# Designing a minibinder against a Piroplasmida chaperonin

A phenylalanine projects from a loop near the start of the target, the 20 kDa chloroplastic chaperonin from Piroplasmida. Around it, nonpolar and charged side chains form the site for a 94-residue helical binder. All structures and binding outcomes here are predictions from computer models, not measurements.

Target sequence: MTVAKKFIPLFDRVLVSKIKPELKTKSGILLPDSTNMSSRMAKVVAVGAGRITPNGDKVPPTLKVGDTVVIPDYGGMDLKFDGEVFTTYREEDIIGICN

Starting binder: SEVDEIFRQLLERFEEAYRRAPRPNAKLYRQLLEEMRLAKERGLSSNEITNFGLEAIELVAGKGTERRMRELRQIIASTKNEELRRRLEEIINR

Modelled complex:
Amino acid sequence: MTVAKKFIPLFDRVLVSKIKPELKTKSGILLPDSTNMSSRMAKVVAVGAGRITPNGDKVPPTLKVGDTVVIPDYGGMDLKFDGEVFTTYREEDIIGICN
Amino acid sequence: SEVDEIFRQLLERFEEAYRRAPRPNAKLYRQLLEEMRLAKERGLSSNEITNFGLEAIELVAGKGTERRMRELRQIIASTKNEELRRRLEEIINR
């Protein structure tokens, strides 16, 4: 089931699905989140039509569905749809694209 | 229901954003809270409630009020619910 059927972001909002880090220990010890780059990566699952300028013009988004992005340590709002957690950000708060 | 669950999540964040706001606006908080509750009562979709709630959260947090009001005007212009449109226009235009 695609989240796009349940939530369509407006303006410059994007919806992402955080990529779960793999637990990789030879001894069974969990890796700290700060040492795992994948804990700050997410897949873009929906994008808005773009931000609105003071003149009323629409600026298209840079991100597209399917992009892998680096998300910040702060911000974002988790939204739960059908037991799955997604996170929404303003596009300007996304740190980068790492396809 | 799905709408009930998303409304609960949004309301929790809305109240937290107001509580942590550096310059809380109690009038705006009360107006937006009432509109969120009315939107749910009138059976707006999960998508509509979510998009309105996200704007309301940013507004009570004090984040870029002019930009958020511009965005809220666009939401108002696209809604088909006449009563909701009229009530939101009162918030925007006062």

Each mutant is built from and compared with the current lead, initially the starting binder. Residues belong to the binder unless labelled as the target's.

## 1. L54→M/R70→K

When L54→M/R70→K is introduced, predicted binding declines sharply. In the lead, L54 on helix 3 nestles among target F7, R13, M77 and T88, while R70 on helix 4 hydrogen-bonds to the backbone of target I52 and T53. Both swaps look conservative, yet the mutant cannot be placed reliably, leaving the cause open.

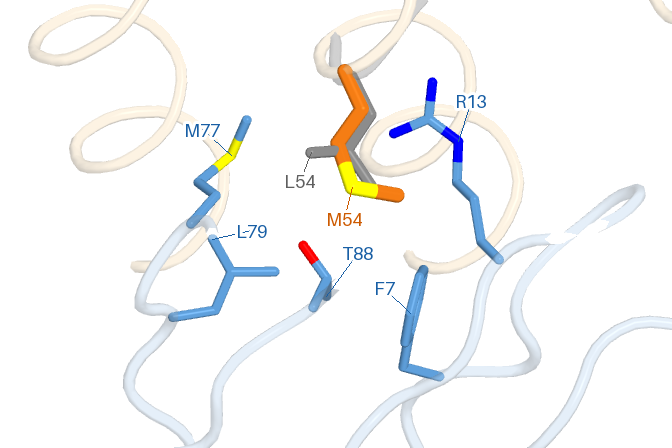
L54→M beside target F7, R13, M77 and T88, with the old side chain gray, the new one orange and target residues blue. Only one of the repeated predictions is pictured each time, with dashes for its possible hydrogen bonds; the text goes by what most predictions agree on, which may be fewer bonds.

## 2. N47→S/N51→V/L54→Q

The prediction for N47→S/N51→V/L54→Q is much worse binding. Both helix 3 asparagines originally hydrogen-bond to the backbone of target I8. Serine is shorter, valine's side chain cannot hydrogen-bond, and glutamine brings polarity into a largely nonpolar patch. Any of these could explain why no dependable complex emerges.

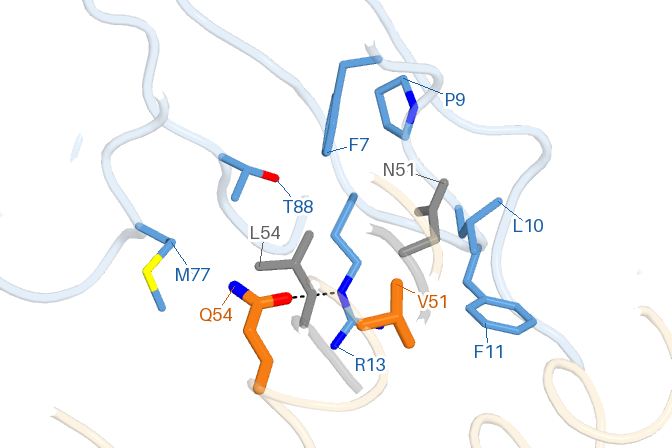
L54→Q and N51→V near target F7, L10, R13 and M77.

## 3. Q9→E/R13→D/E58→Y

With Q9→E/R13→D/E58→Y, the binder is expected to bind far more weakly. On helix 1 of the lead, Q9 bonds to the backbone of target K80 and R13 rests against target M77. Tyrosine cannot reproduce E58's salt bridges to target R13 and R90, a plausible cost, although the mutant's position is uncertain.

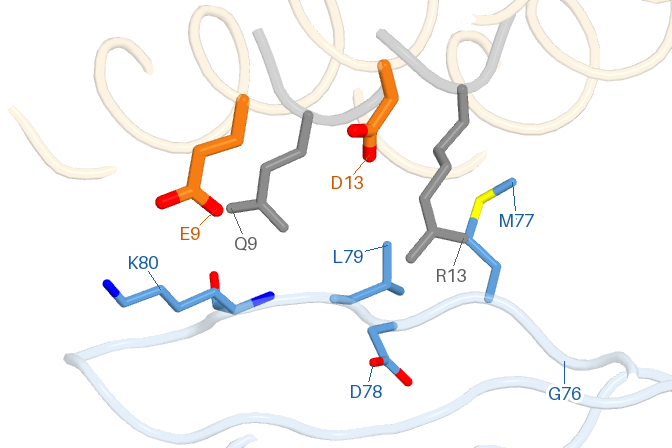
Q9→E and R13→D near target M77, D78 and K80.

## 4. N47→D/N51→R/I57→V

N47→D/N51→R/I57→V produces much looser predicted binding. The amides that bond to target I8 give way to charged groups, and the side chain meeting target M77 from position 57 shrinks. No reliable arrangement is found, perhaps because aspartate lacks asparagine's hydrogen-bond donor and arginine is much longer.

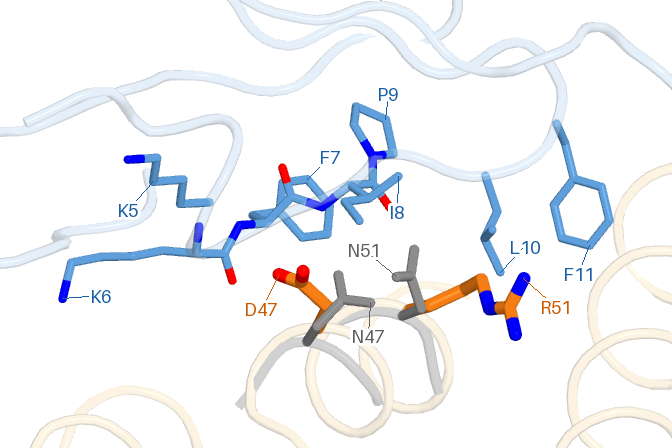
N51→R and N47→D, overlaid on the earlier design's pose, near target F7, I8 and L10.

## 5. E2→D/E58→L/R68→M

E2→D/E58→L/R68→M is strongly unfavorable for modelled binding, and docking becomes uncertain. Methionine removes a positive charge near target R90, which might be expected to help. However, leucine forfeits E58's salt bridges, and aspartate shortens the acid that pairs with target K6.

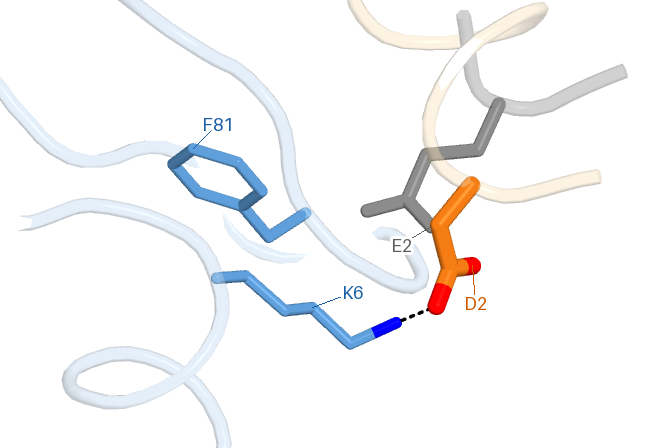
E2→D beside target K6 and F81.

## 6. N51→R/R67→K/Q74→L

When N51→R/R67→K/Q74→L enters the lead, predicted binding falls steeply. On helix 4, R67 originally pairs with target D12 and E92, and Q74 lies against target F11. Lysine keeps the charge and leucine could suit an aromatic neighbor, so suspicion falls on N51→R, though no trustworthy complex supports this.

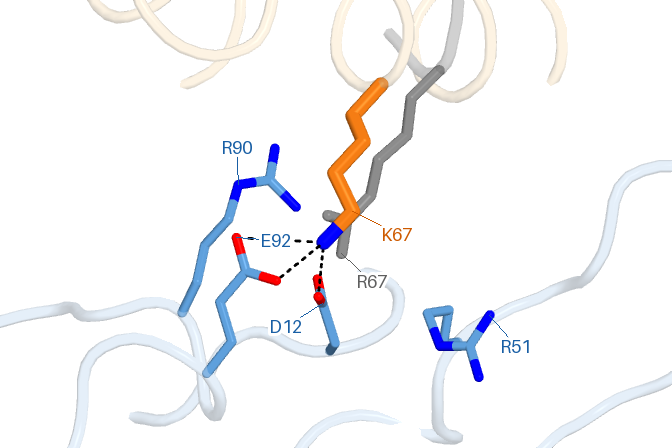
R67→K among target D12, R51, R90 and E92.

## 7. T50→F/E58→Q

For T50→F/E58→Q, the computed verdict is worse binding. F50 extends threonine's contact with target F7 to target P9, L79 and T88, but N51 and L54 lose touch with target F7. Neutral Q58 gives up its salt bridges and only grazes target R13. The ring may be displacing its neighbors, or the lost charge may outweigh the added packing.

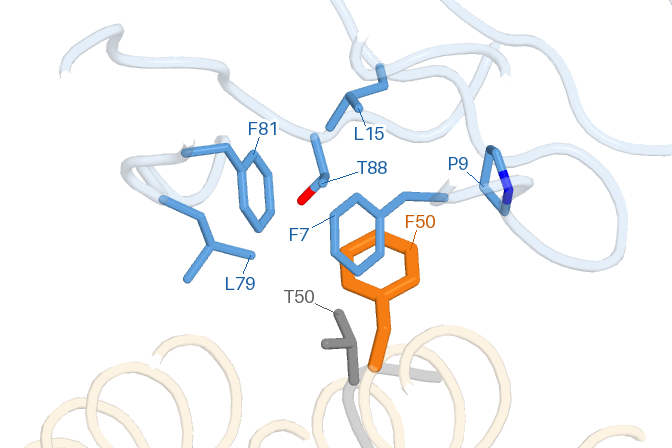
T50→F among target F7, P9, L79 and T88.

## 8. N47→Q/R68→D

As for N47→Q/R68→D, predicted binding ends up far weaker. Aspartate should complement target R90 better than arginine does, but the longer amide at position 47 may misalign the bond to target I8. The model finds no convincing placement to separate these effects.

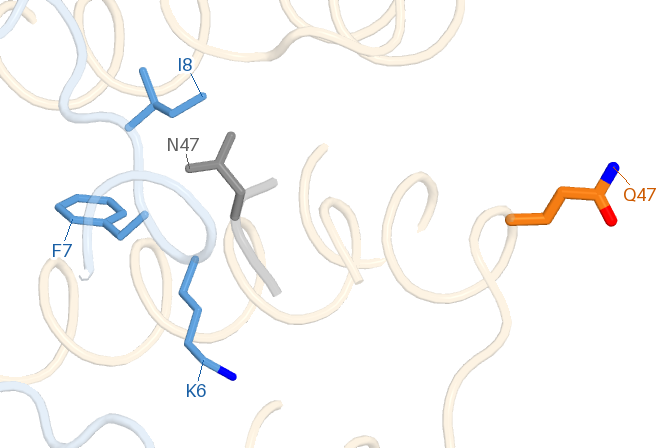
N47→Q, overlaid on the earlier design's pose, beside target K6, F7 and I8.

## 9. E5→D/S46→F/R70→F

E5→D/S46→F/R70→F produces tighter predicted binding. Where S46 on helix 3 only brushes the target, F46 lies against target K6, F7 and F81. F70 gives up arginine's backbone hydrogen bonds but still covers target I52, T53 and P54. Position 5 makes no lasting contact either way. Burial of nonpolar surface by the rings probably helps, though neither is tested alone. This mutant becomes the current lead.

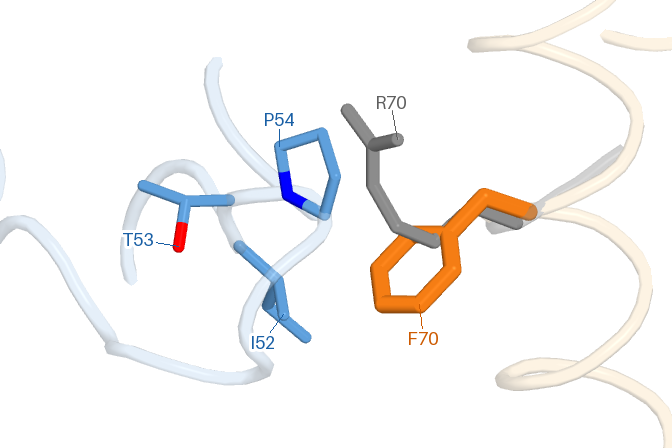
R70→F against target I52, T53 and P54.

## 10. L10→Y/N47→S/E58→L

L10→Y/N47→S/E58→L is predicted to be highly unfavorable. L10 on helix 1 scarcely reaches target L79, whereas N47 bonds to target I8 and E58 pairs with the target's arginines. Disturbing these polar links may be why the mutant has no well-defined position.

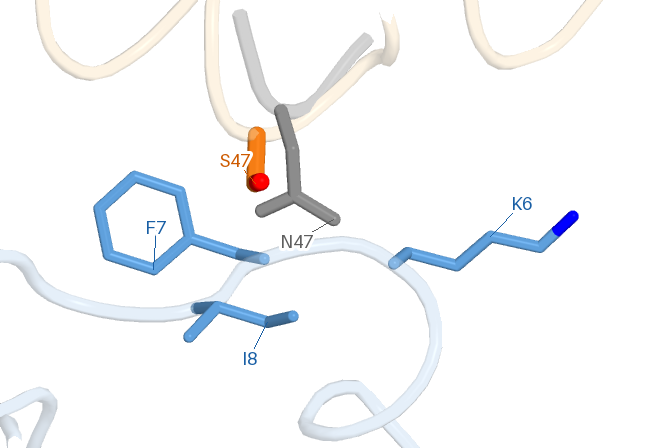
N47→S near target K6, F7 and I8.

## 11. E2→Q/N51→Q

When E2→Q/N51→Q is introduced, modelled binding drops greatly. Q2 hydrogen-bonds to target D82 but loses the salt bridge to target K6. In the current lead, N51 bonds to the backbone of both target I8 and L10, while Q51 keeps only the bond to target I8. Amide reach may therefore matter, as may the missing charge.

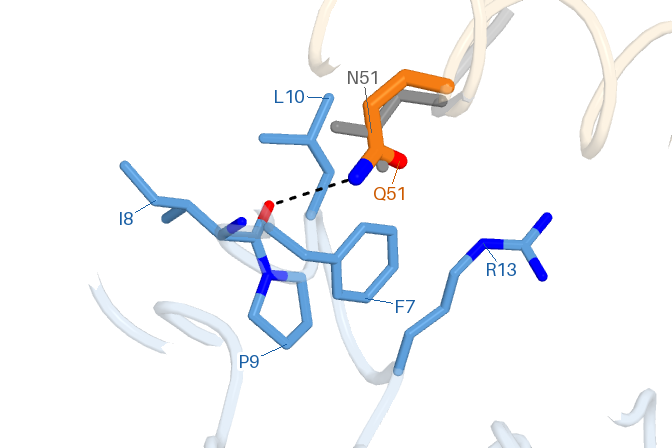
N51→Q beside target F7, I8 and L10.

## 12. N51→D/I75→F

N51→D/I75→F is forecast to bind much worse. D51 still touches target L10 but loses the backbone bonds, consistent with an acid that cannot donate to a carbonyl. On helix 4, I75 contacts target L10 and F11, but the bulkier F75 retains only target L10.

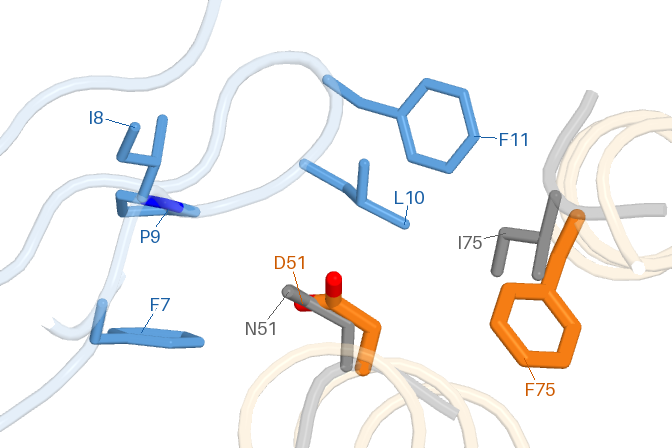
N51→D and I75→F near target I8, L10 and F11.

## 13. E2→L/N51→Y/I75→A

With E2→L/N51→Y/I75→A, the binder is expected to hold far less well. L2 abandons target K6, Y51 bonds to target I8 but no longer to target L10, and A75 reaches only target F11. I57 and F70 also lose contact with target M77 and I52, respectively, suggesting a wider loosening.

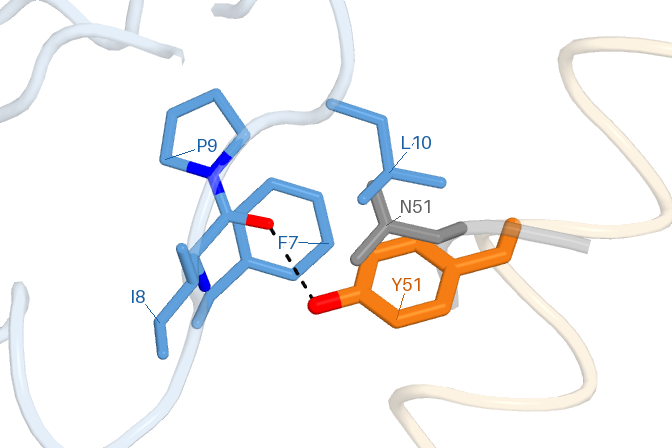
N51→Y beside target F7, I8 and L10.

## 14. R13→I/R67→E

R13→I/R67→E produces stronger computed binding. I13 keeps the contact with target M77, using a nonpolar side chain suited to methionine. R67 pairs with target D12 and E92 but also sits near target R51 and R90, while E67 makes no consistent contact here. Relief of repulsion may outweigh the lost salt bridges, although isoleucine could share the credit. Both swaps join the current lead.

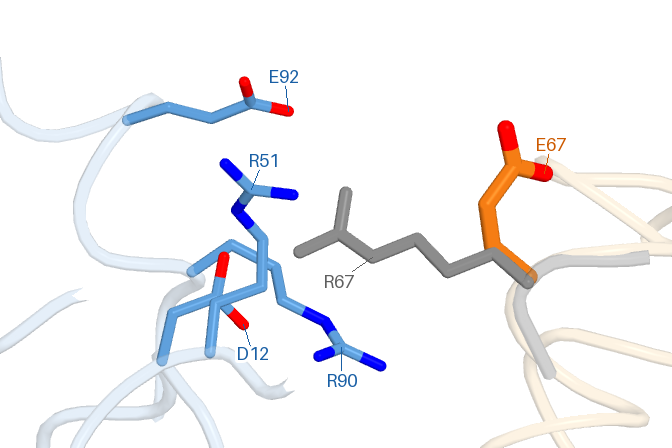
R67→E near target D12, R51, R90 and E92.

## 15. T50→Y/E71→M

T50→Y/E71→M is markedly unfavorable for predicted binding, and no credible complex results. In the current lead, T50 meets target F7, and E71 on helix 4 touches target F11 and pairs with target R90. Methionine removes that charge pair, while tyrosine may crowd the site, as phenylalanine appears to in mutant 7.

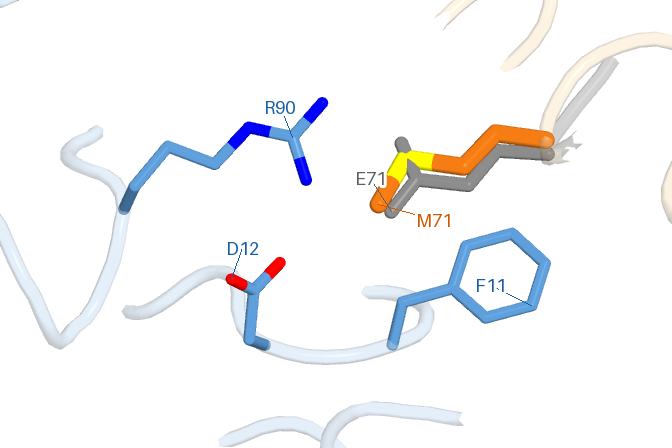
E71→M beside target F11, D12 and R90.

## 16. Q74→V/T79→I

When Q74→V/T79→I is introduced, predicted binding improves. V74 preserves the contact with target F11, and E55 now touches that ring too. Loop position 79 has no persistent target contact before or after. Valine may suit the ring better than a polar amide, but the contacts explain the gain only partly. Both swaps are kept.

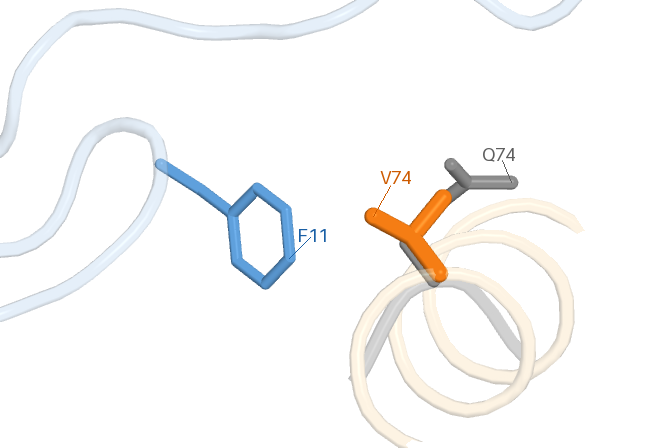
Q74→V against target F11.

## What the target asks of a binder

Mutant 16 is the best design overall, with a confidently modelled interface and far better predicted binding than the start. It carries E5→D/R13→I/S46→F/R67→E/R70→F/Q74→V/T79→I.

Final binder: SEVDDIFRQLLEIFEEAYRRAPRPNAKLYRQLLEEMRLAKERGLSFNEITNFGLEAIELVAGKGTEERMFELRVIIASIKNEELRRRLEEIINR

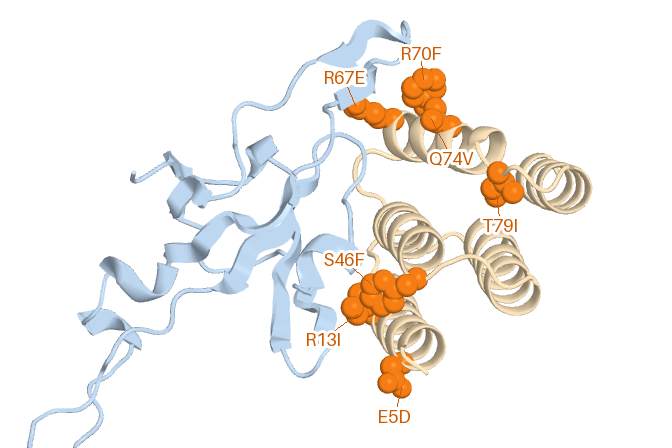
The final complex, with the target pale blue, the binder pale orange and side chains that differ from the start as orange spheres.

Because swaps always come in groups, lessons about single positions remain inferences. The predictions favor asparagines at 47 and 51, bonding to the backbone of target I8 and, from 51, target L10. Every mutant altering either fares much worse.

They also favor acids facing the target's basic residues: E55 and E58 for target R13 and R90, E71 for target R90, and E2 for target K6. In the final model, E67 pairs with target R51.

Nonpolar side chains complete the preferred interface. F46 and L54 flank target F7, I13 and I57 meet target M77, F70 covers target I52 and P54, and V74 and I75 lie against target F11. The models argue against replacing the asparagines, neutralizing the paired acids, placing an aromatic ring at 50, or substantially resizing I75.